Shaping a minibinder for a Spo0A homolog

The target is a bacterial homolog of stage 0 sporulation protein A (Spo0A). Its binding site spans two helices and the loop and strand between them, mixing hydrophobic side chains with charged groups and exposed backbone.

Target sequence: MTKGHILIVDDDKNMLKMLRMFLVDDYNVTIVDSGKLALEAVIKKTPDLILLDYMMPLFDGPHVLEIIRKREESKNVPVLFLTSVTDREKILECLSLNPQGYLVKPISREELLQRVDEVLNPLKKIL

The starting binder has 65 residues and two helices: PPSEEELRRRQAEGRQEVDPQLPRDYEELKRRIREEGLSAEEALREMQRAAARNRERLARRVAAQ

In silico complex, binder last:
Amino acid sequence: MTKGHILIVDDDKNMLKMLRMFLVDDYNVTIVDSGKLALEAVIKKTPDLILLDYMMPLFDGPHVLEIIRKREESKNVPVLFLTSVTDREKILECLSLNPQGYLVKPISREELLQRVDEVLNPLKKIL
Amino acid sequence: PPSEEELRRRQAEGRQEVDPQLPRDYEELKRRIREEGLSAEEALREMQRAAARNRERLARRVAAQ
């Protein structure tokens, strides 16, 4: 059985290291620290799920997602936003992007694993 | 019926399309946030519930193919 592939995008390198550590036992994990590198990674290999920081300098999460969705090869990749931003205005903006979730930092290993599993393995509930 | 592994593979290979109901659910949630004054925490919980229902609906369609 091939492990699911998760791309993590966050400009905080310590956050990337921690999140990869949470997931690497169960998933294939690629980490990148910018929107530009996120796009390059998606083109190189389409992930099964993107964990995407909402606020990043120069090229933020919404812009990354917009471009990913213009590509036939990646337009349907599920996205979970993972961010410290909890402002209602940002949540309203996020809803227009139809993500599979909006997760708030800090997040525990258990909660992250649960949310990722729910997105990647939804058939568990009906089998 | 296909195995759980086969269904997961089909779903991953199909790149999990968003069910059209999700945008409608999210538009209603935006209305509730603006008009009913949902807190940020309540809004995030409702978003998670809507996304979970959407994923379940999509999974059922894939399983039925």

Each round mutates the best design so far, called the reference, and is compared with it. All structures and binding effects here are computed estimates that experiments would have to confirm. Residues belong to the binder unless marked as the target's.

Round 1: What do the larger side chains of A51I and A52L do in the second helix?

Result: The pair is predicted to weaken binding. I51 adds target G101 to its contact with target Q100, while position 52 stays out of the interface. M47 loses target C94 and Q48 stops packing against target R115, so the extra bulk may disturb its neighbors.

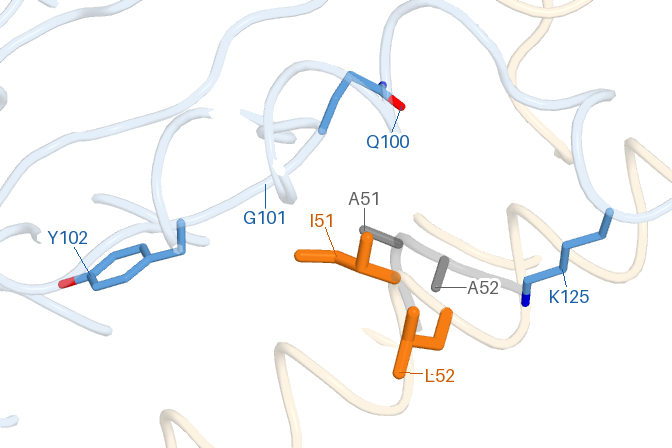
A51I and A52L with target Q100, G101 and Y102, showing old side chains in gray, new ones in orange and target residues in blue. In every panel, a dashed line is a polar contact in that particular model; the discussion ignores those that don't recur across predictions.

Round 2: How about D19N and Q48H, one in each helix?

Result: Predicted affinity is higher, and both mutations enter the reference. D19 had no steady partner, but N19 hydrogen-bonds to target N76. Position 48 trades its bond to target R115 for one to the backbone of target Y102 and rests against target G101. Either new hydrogen bond could explain the gain.

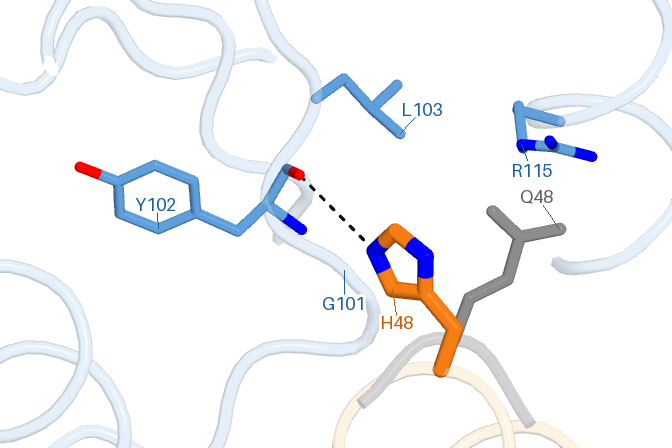
Q48H with target G101, Y102 and R115.

Round 3: What follows from R8K, L22A, K30R and L38F?

Result: The variant is predicted to bind far worse. It cannot be placed reliably on the target, so its contacts are unknown. In the reference, R8 hydrogen-bonds to target T2 and K30 to target S96, and even swaps that preserve charge may upset such geometry.

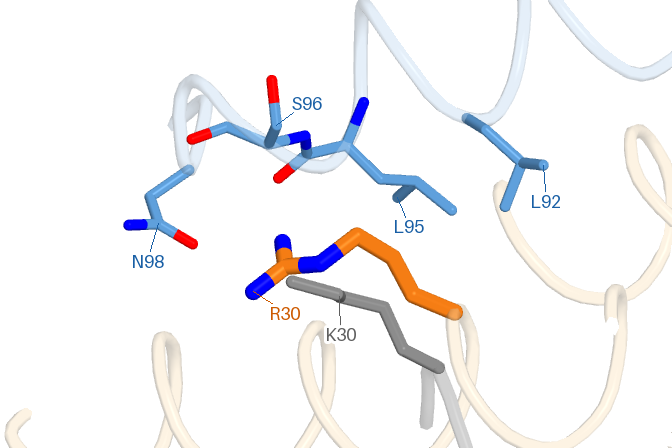
K30R with target L92, L95 and S96.

Round 4: How does the binder take R8N, Q11R, L22I and E56A?

Result: Predicted affinity is much lower, with no trustworthy bound structure. Asparagine cannot reproduce the salt bridge from R8 to target D48, but the other mutations may share the blame.

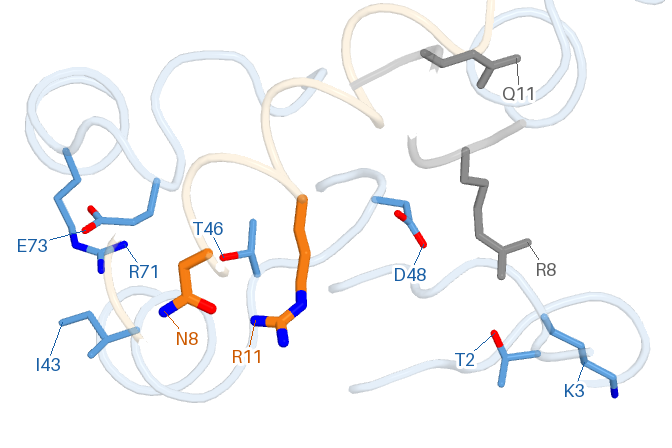
R8N and Q11R overlaid on the reference pose, with target T2, K3 and D48.

Round 5: What happens with Q16K and N54H?

Result: Together they are predicted to be very harmful. Position 16 only grazes target N76 before and after. N54 hydrogen-bonded to target Q100, which H54 hardly reaches, and R8 loses its salt bridge. These lost polar contacts may account for the drop.

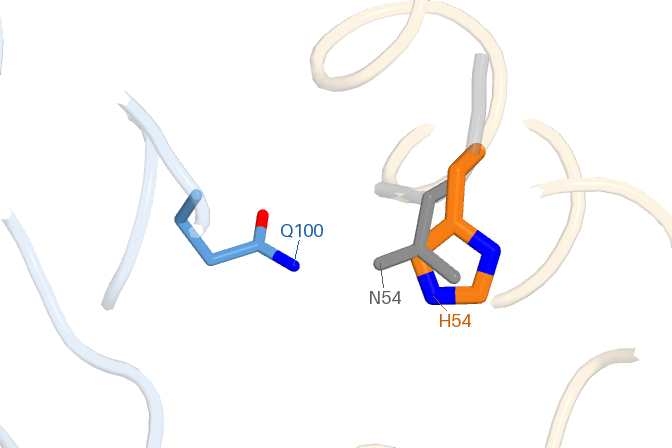
N54H with target Q100.

Round 6: What if L29A and R55Q shorten two interface side chains?

Result: This is predicted to weaken binding. A29 no longer reaches target L95. Q55 bonds to the target backbone but lacks the charge for arginine's salt bridge to target E118, and H48 loses its hold on the target strand.

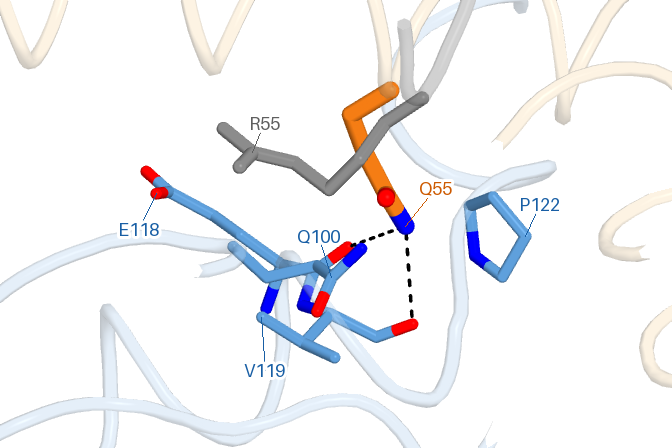
R55Q with target Q100, E118 and V119.

Round 7: Do E5H and R34Y, in the first helix, make a difference?

Result: The design is predicted to bind worse. Y34 lies against target L92 as arginine did, and position 5 gives up only a faint touch on target T2. The contacts offer no clear explanation.

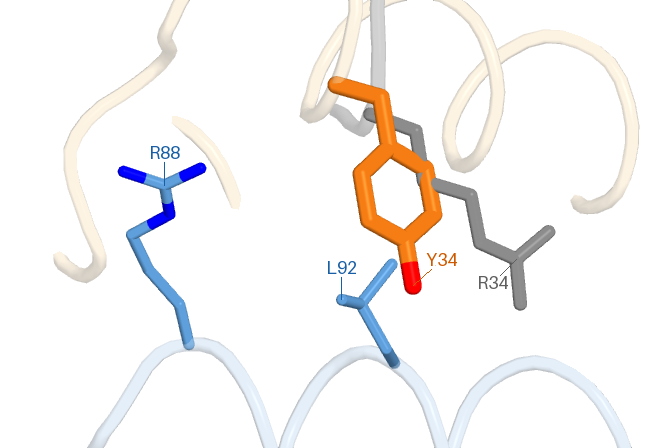
R34Y with target R88 and L92.

Round 8: What comes of the hydrophobic set Y26I, L29F, A43V and V62I?

Result: It is predicted to weaken binding greatly, and no dependable complex emerges. Y26 had covered target L95, N98 and P99 while hydrogen-bonding to that proline's backbone. Isoleucine has neither the ring nor the hydroxyl, a plausible cause that this round does not isolate.

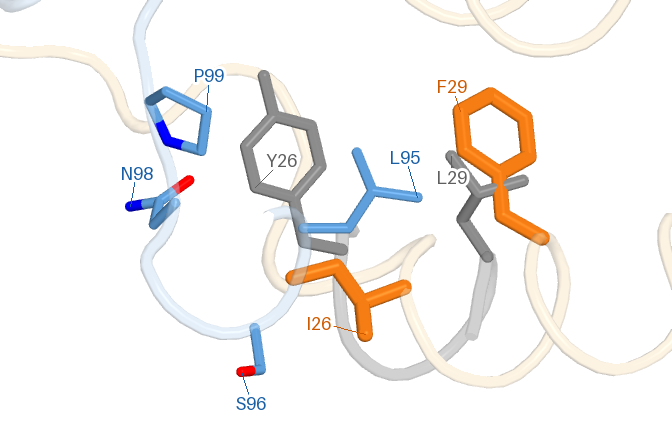
Y26I and L29F with target L95, N98 and P99.

Round 9: And Q11N, K30M, E56S and L58Y?

Result: Predicted affinity is far lower, and the binder's placement is uncertain. Methionine cannot make the side-chain hydrogen bond from K30 to target S96, and the shorter N11 may miss the backbone of target L120.

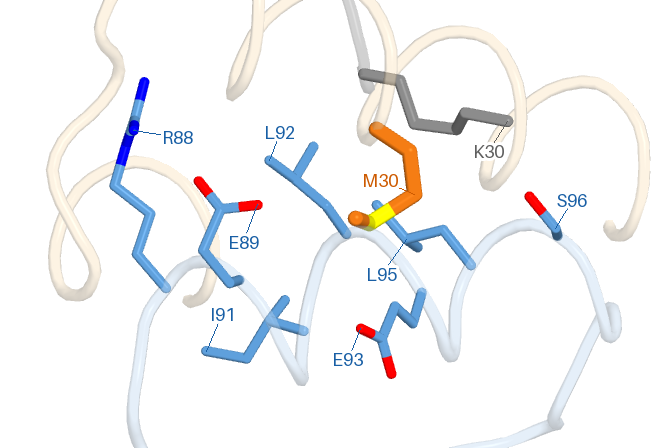
K30M overlaid on the reference pose, with target L92, L95 and S96.

Round 10: What is the effect of Q11D with E56Q?

Result: The pair is predicted to be harmful. Q11 bonded to the backbone of target L120 and touched target P122, whereas D11 meets target L123. A negative charge probably suits this hydrophobic patch poorly. Position 56 has no steady partner either way.

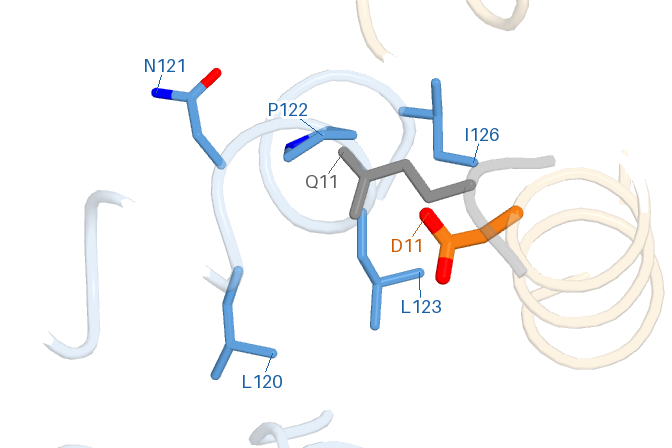
Q11D with target L120, P122 and L123.

Round 11: How do A51V and R55K fare?

Result: Predicted affinity is lower. V51 still touches target Q100, but K55 loses the hydrogen bond to it and the salt bridge to target E118. Together with round 6, this suggests that arginine's reach and branched tip matter beyond its charge.

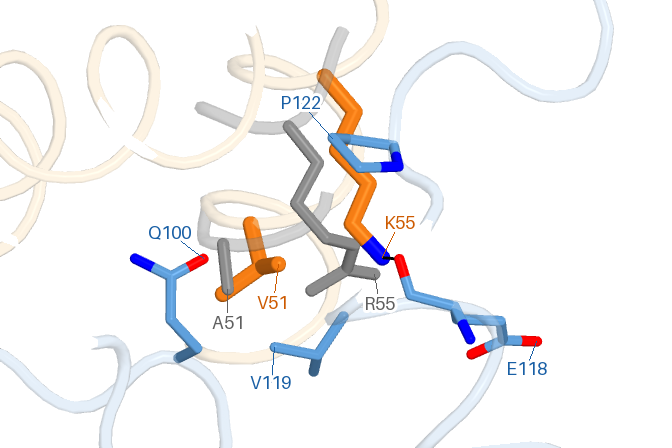
R55K and A51V with target Q100, E118 and P122.

Round 12: What about R8Y, R15N, H48E and E56V?

Result: This combination is predicted to bind worse. E48 gains a salt bridge to target R115 but gives up the strand backbone. Y8 loses arginine's bonds to target T2 and D48, and N15 leaves target P78. The new charge pair apparently cannot offset these losses.

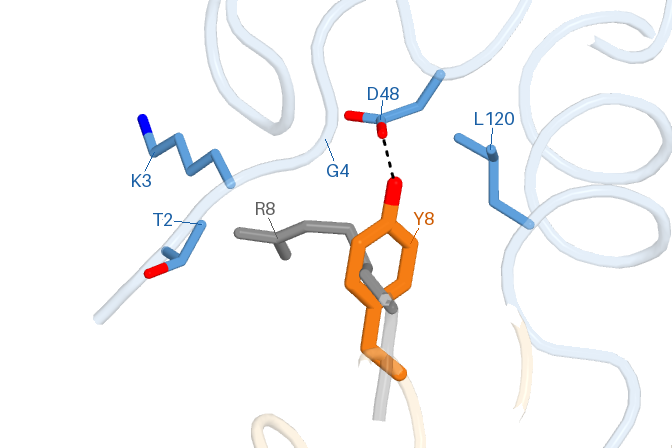
R8Y with target T2, G4 and D48.

Round 13: What do Q11I and P23A do in the first helix?

Result: They are predicted to strengthen binding and are carried forward. I11 gives up a hydrogen bond but nestles against target P122 and L123, a good chemical match. A23 touches target N98 less than proline did, though removing a mid-helix proline may steady the fold. Either could be responsible.

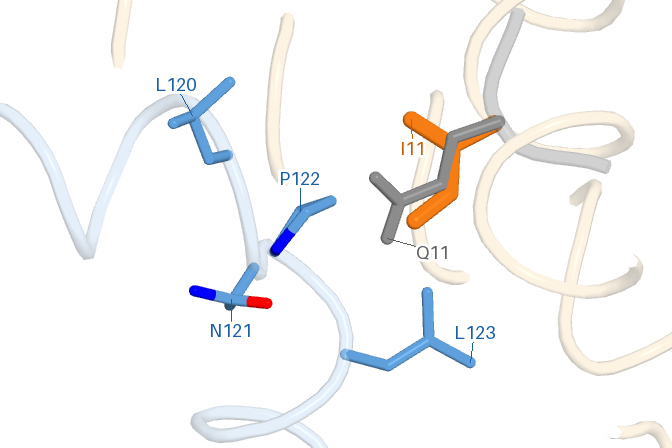
Q11I with target L120, P122 and L123.

Round 14: How does Q16K behave alongside A40S?

Result: The pair is predicted to be harmless but no real help, so the reference stays. S40 gains a hydrogen bond to the backbone of target T86, while A43 loses target I91. K16 remains peripheral, and its tolerance here points to N54H as the likelier problem in round 5.

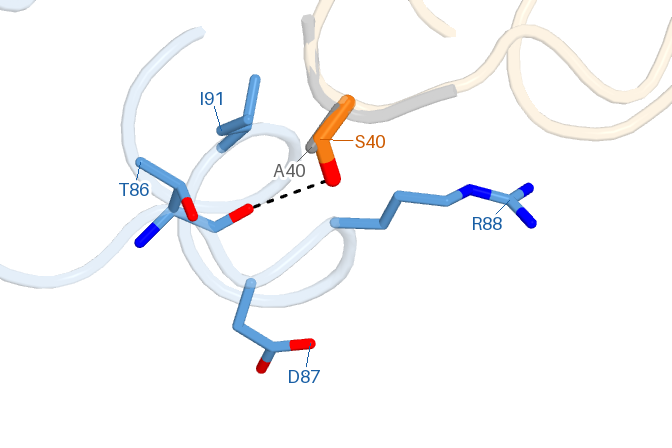
A40S with target T86, R88 and I91.

Round 15: What happens with R8L, A23V, R34E and L38F?

Result: The set is predicted to be very harmful, leaving no credible bound arrangement. Leucine cannot replace the hydrogen bonds from R8 to target T2, although the cause cannot be pinned on one mutation.

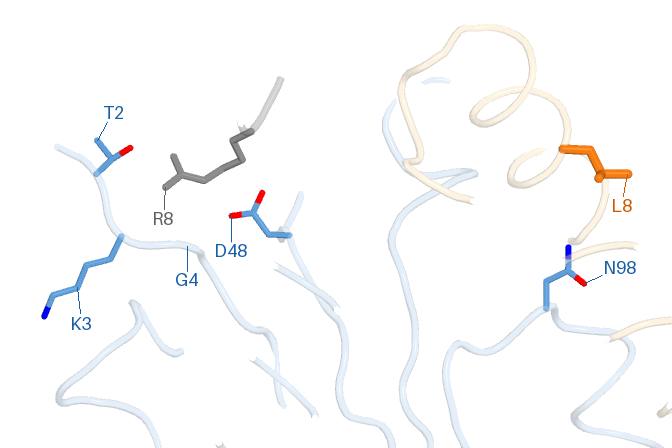
R8L overlaid on the reference pose, with target T2, G4 and D48.

Round 16: Where do Y26F, K30S, H48F and A59Q lead?

Result: The variant is predicted to bind much worse. F26 keeps the ring contacts but loses the bond to target P99, S30 falls short of target S96, and F48 cannot bond to target Y102. Q59 adds a bond to the backbone of target P122, seemingly too little to compensate.

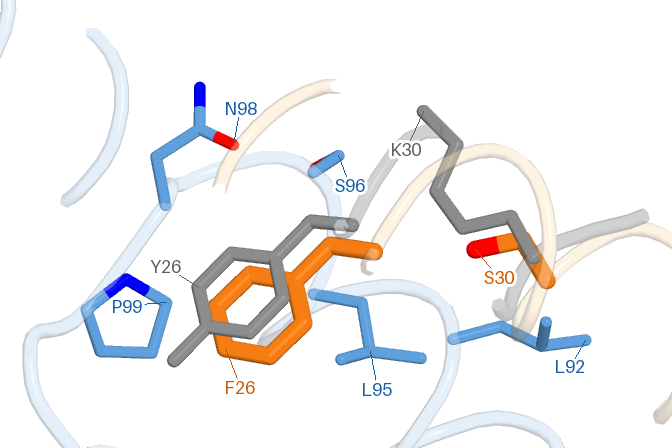
Y26F and K30S with target L95, S96 and P99.

Round 17: What if A12R and A63L accompany Q16K and A40S?

Result: The four are predicted to be helpful, and all join the reference. Where alanine only brushed target L123, L63 sits against target L123, I126 and L127. S40 bonds to the backbone of target T86 and R88, while R12 and K16 merely skim the surface. Since Q16K with A40S was neutral, the gain probably involves A12R or A63L, and the contacts favor the leucine.

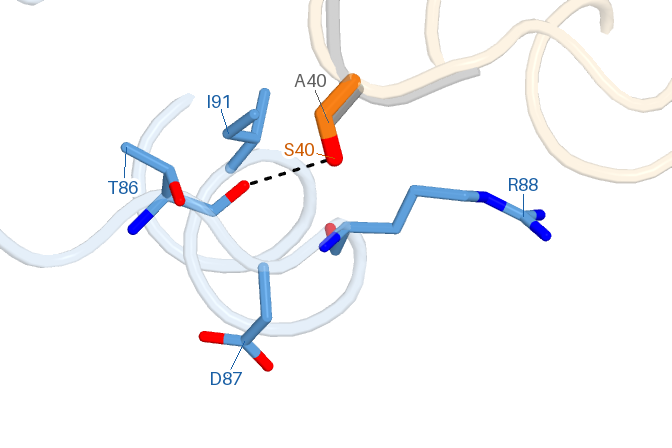
A40S with target T86, D87 and R88.

Round 18: How do two leucines, Y26L and A59L, compare?

Result: Predicted affinity is much lower. L26 loses both the packing and the hydrogen bond at target P99. L59 keeps target L123 but loses target P122 and I126, suggesting that a small residue lets the helix sit closer.

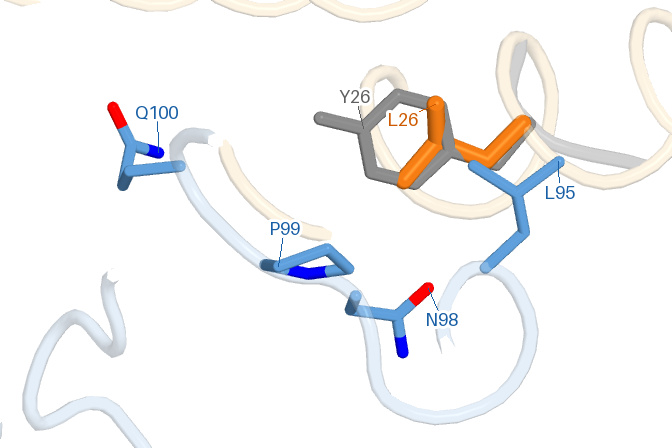
Y26L with target L95, N98 and P99.

Round 19: What do L22A, S39E, M47I and L58R bring?

Result: They are predicted to weaken binding sharply. A22 loses target N98, I47 loses target Y102, R58 leaves target P122, and E39 makes no steady contact. Thinner packing along both helices is the likely reason.

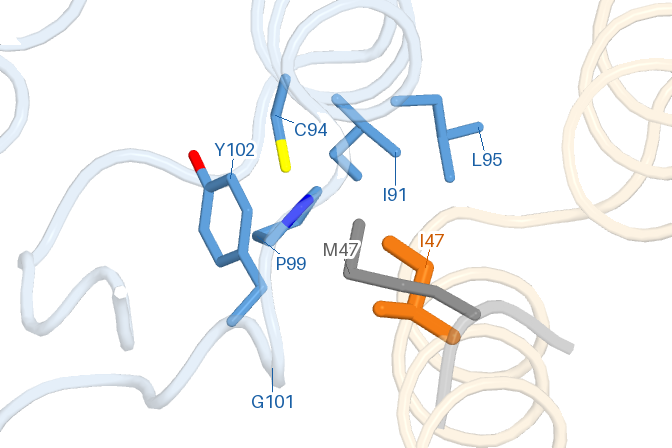
M47I with target L95, G101 and Y102.

The best design is the one from round 17, carrying Q11I, A12R, Q16K, D19N, P23A, A40S, Q48H and A63L. It is predicted to bind far better than the start, and its interface is modelled with confidence.

Final sequence: PPSEEELRRRIREGRKEVNPQLARDYEELKRRIREEGLSSEEALREMHRAAARNRERLARRVLAQ

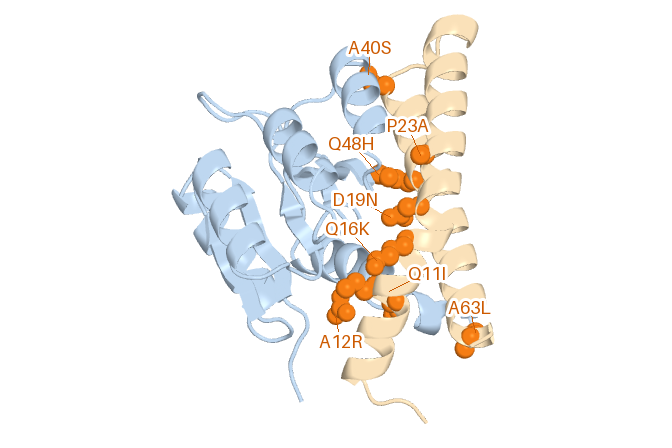
The final complex, with the target in pale blue, the binder in pale orange and side chains that differ from the start as orange spheres.

What does this target want? Mutations always came in groups, so preferences at single positions are inferences. The predictions favor hydrophobic cover in two places: L29, L44 and M47 over target I91, L95 and Y102, and I11, L58, a small A59, V62 and L63 over the target stretch from P122 to L127.

They also favor well-placed polar groups: tyrosine at 26 for the backbone of target P99, histidine at 48 for the backbone of target Y102, lysine at 30 for target S96, and asparagine at 19 for target N76. Arginine is preferred at 8 for target T2 and at 55 for target Q100 and E118, and N54 appears worth keeping. The predictions argue against removing these hydrogen-bonding groups, adding bulk at 51 or 59, trimming the leucines at 22 or 29, and putting charge at 11 or 58.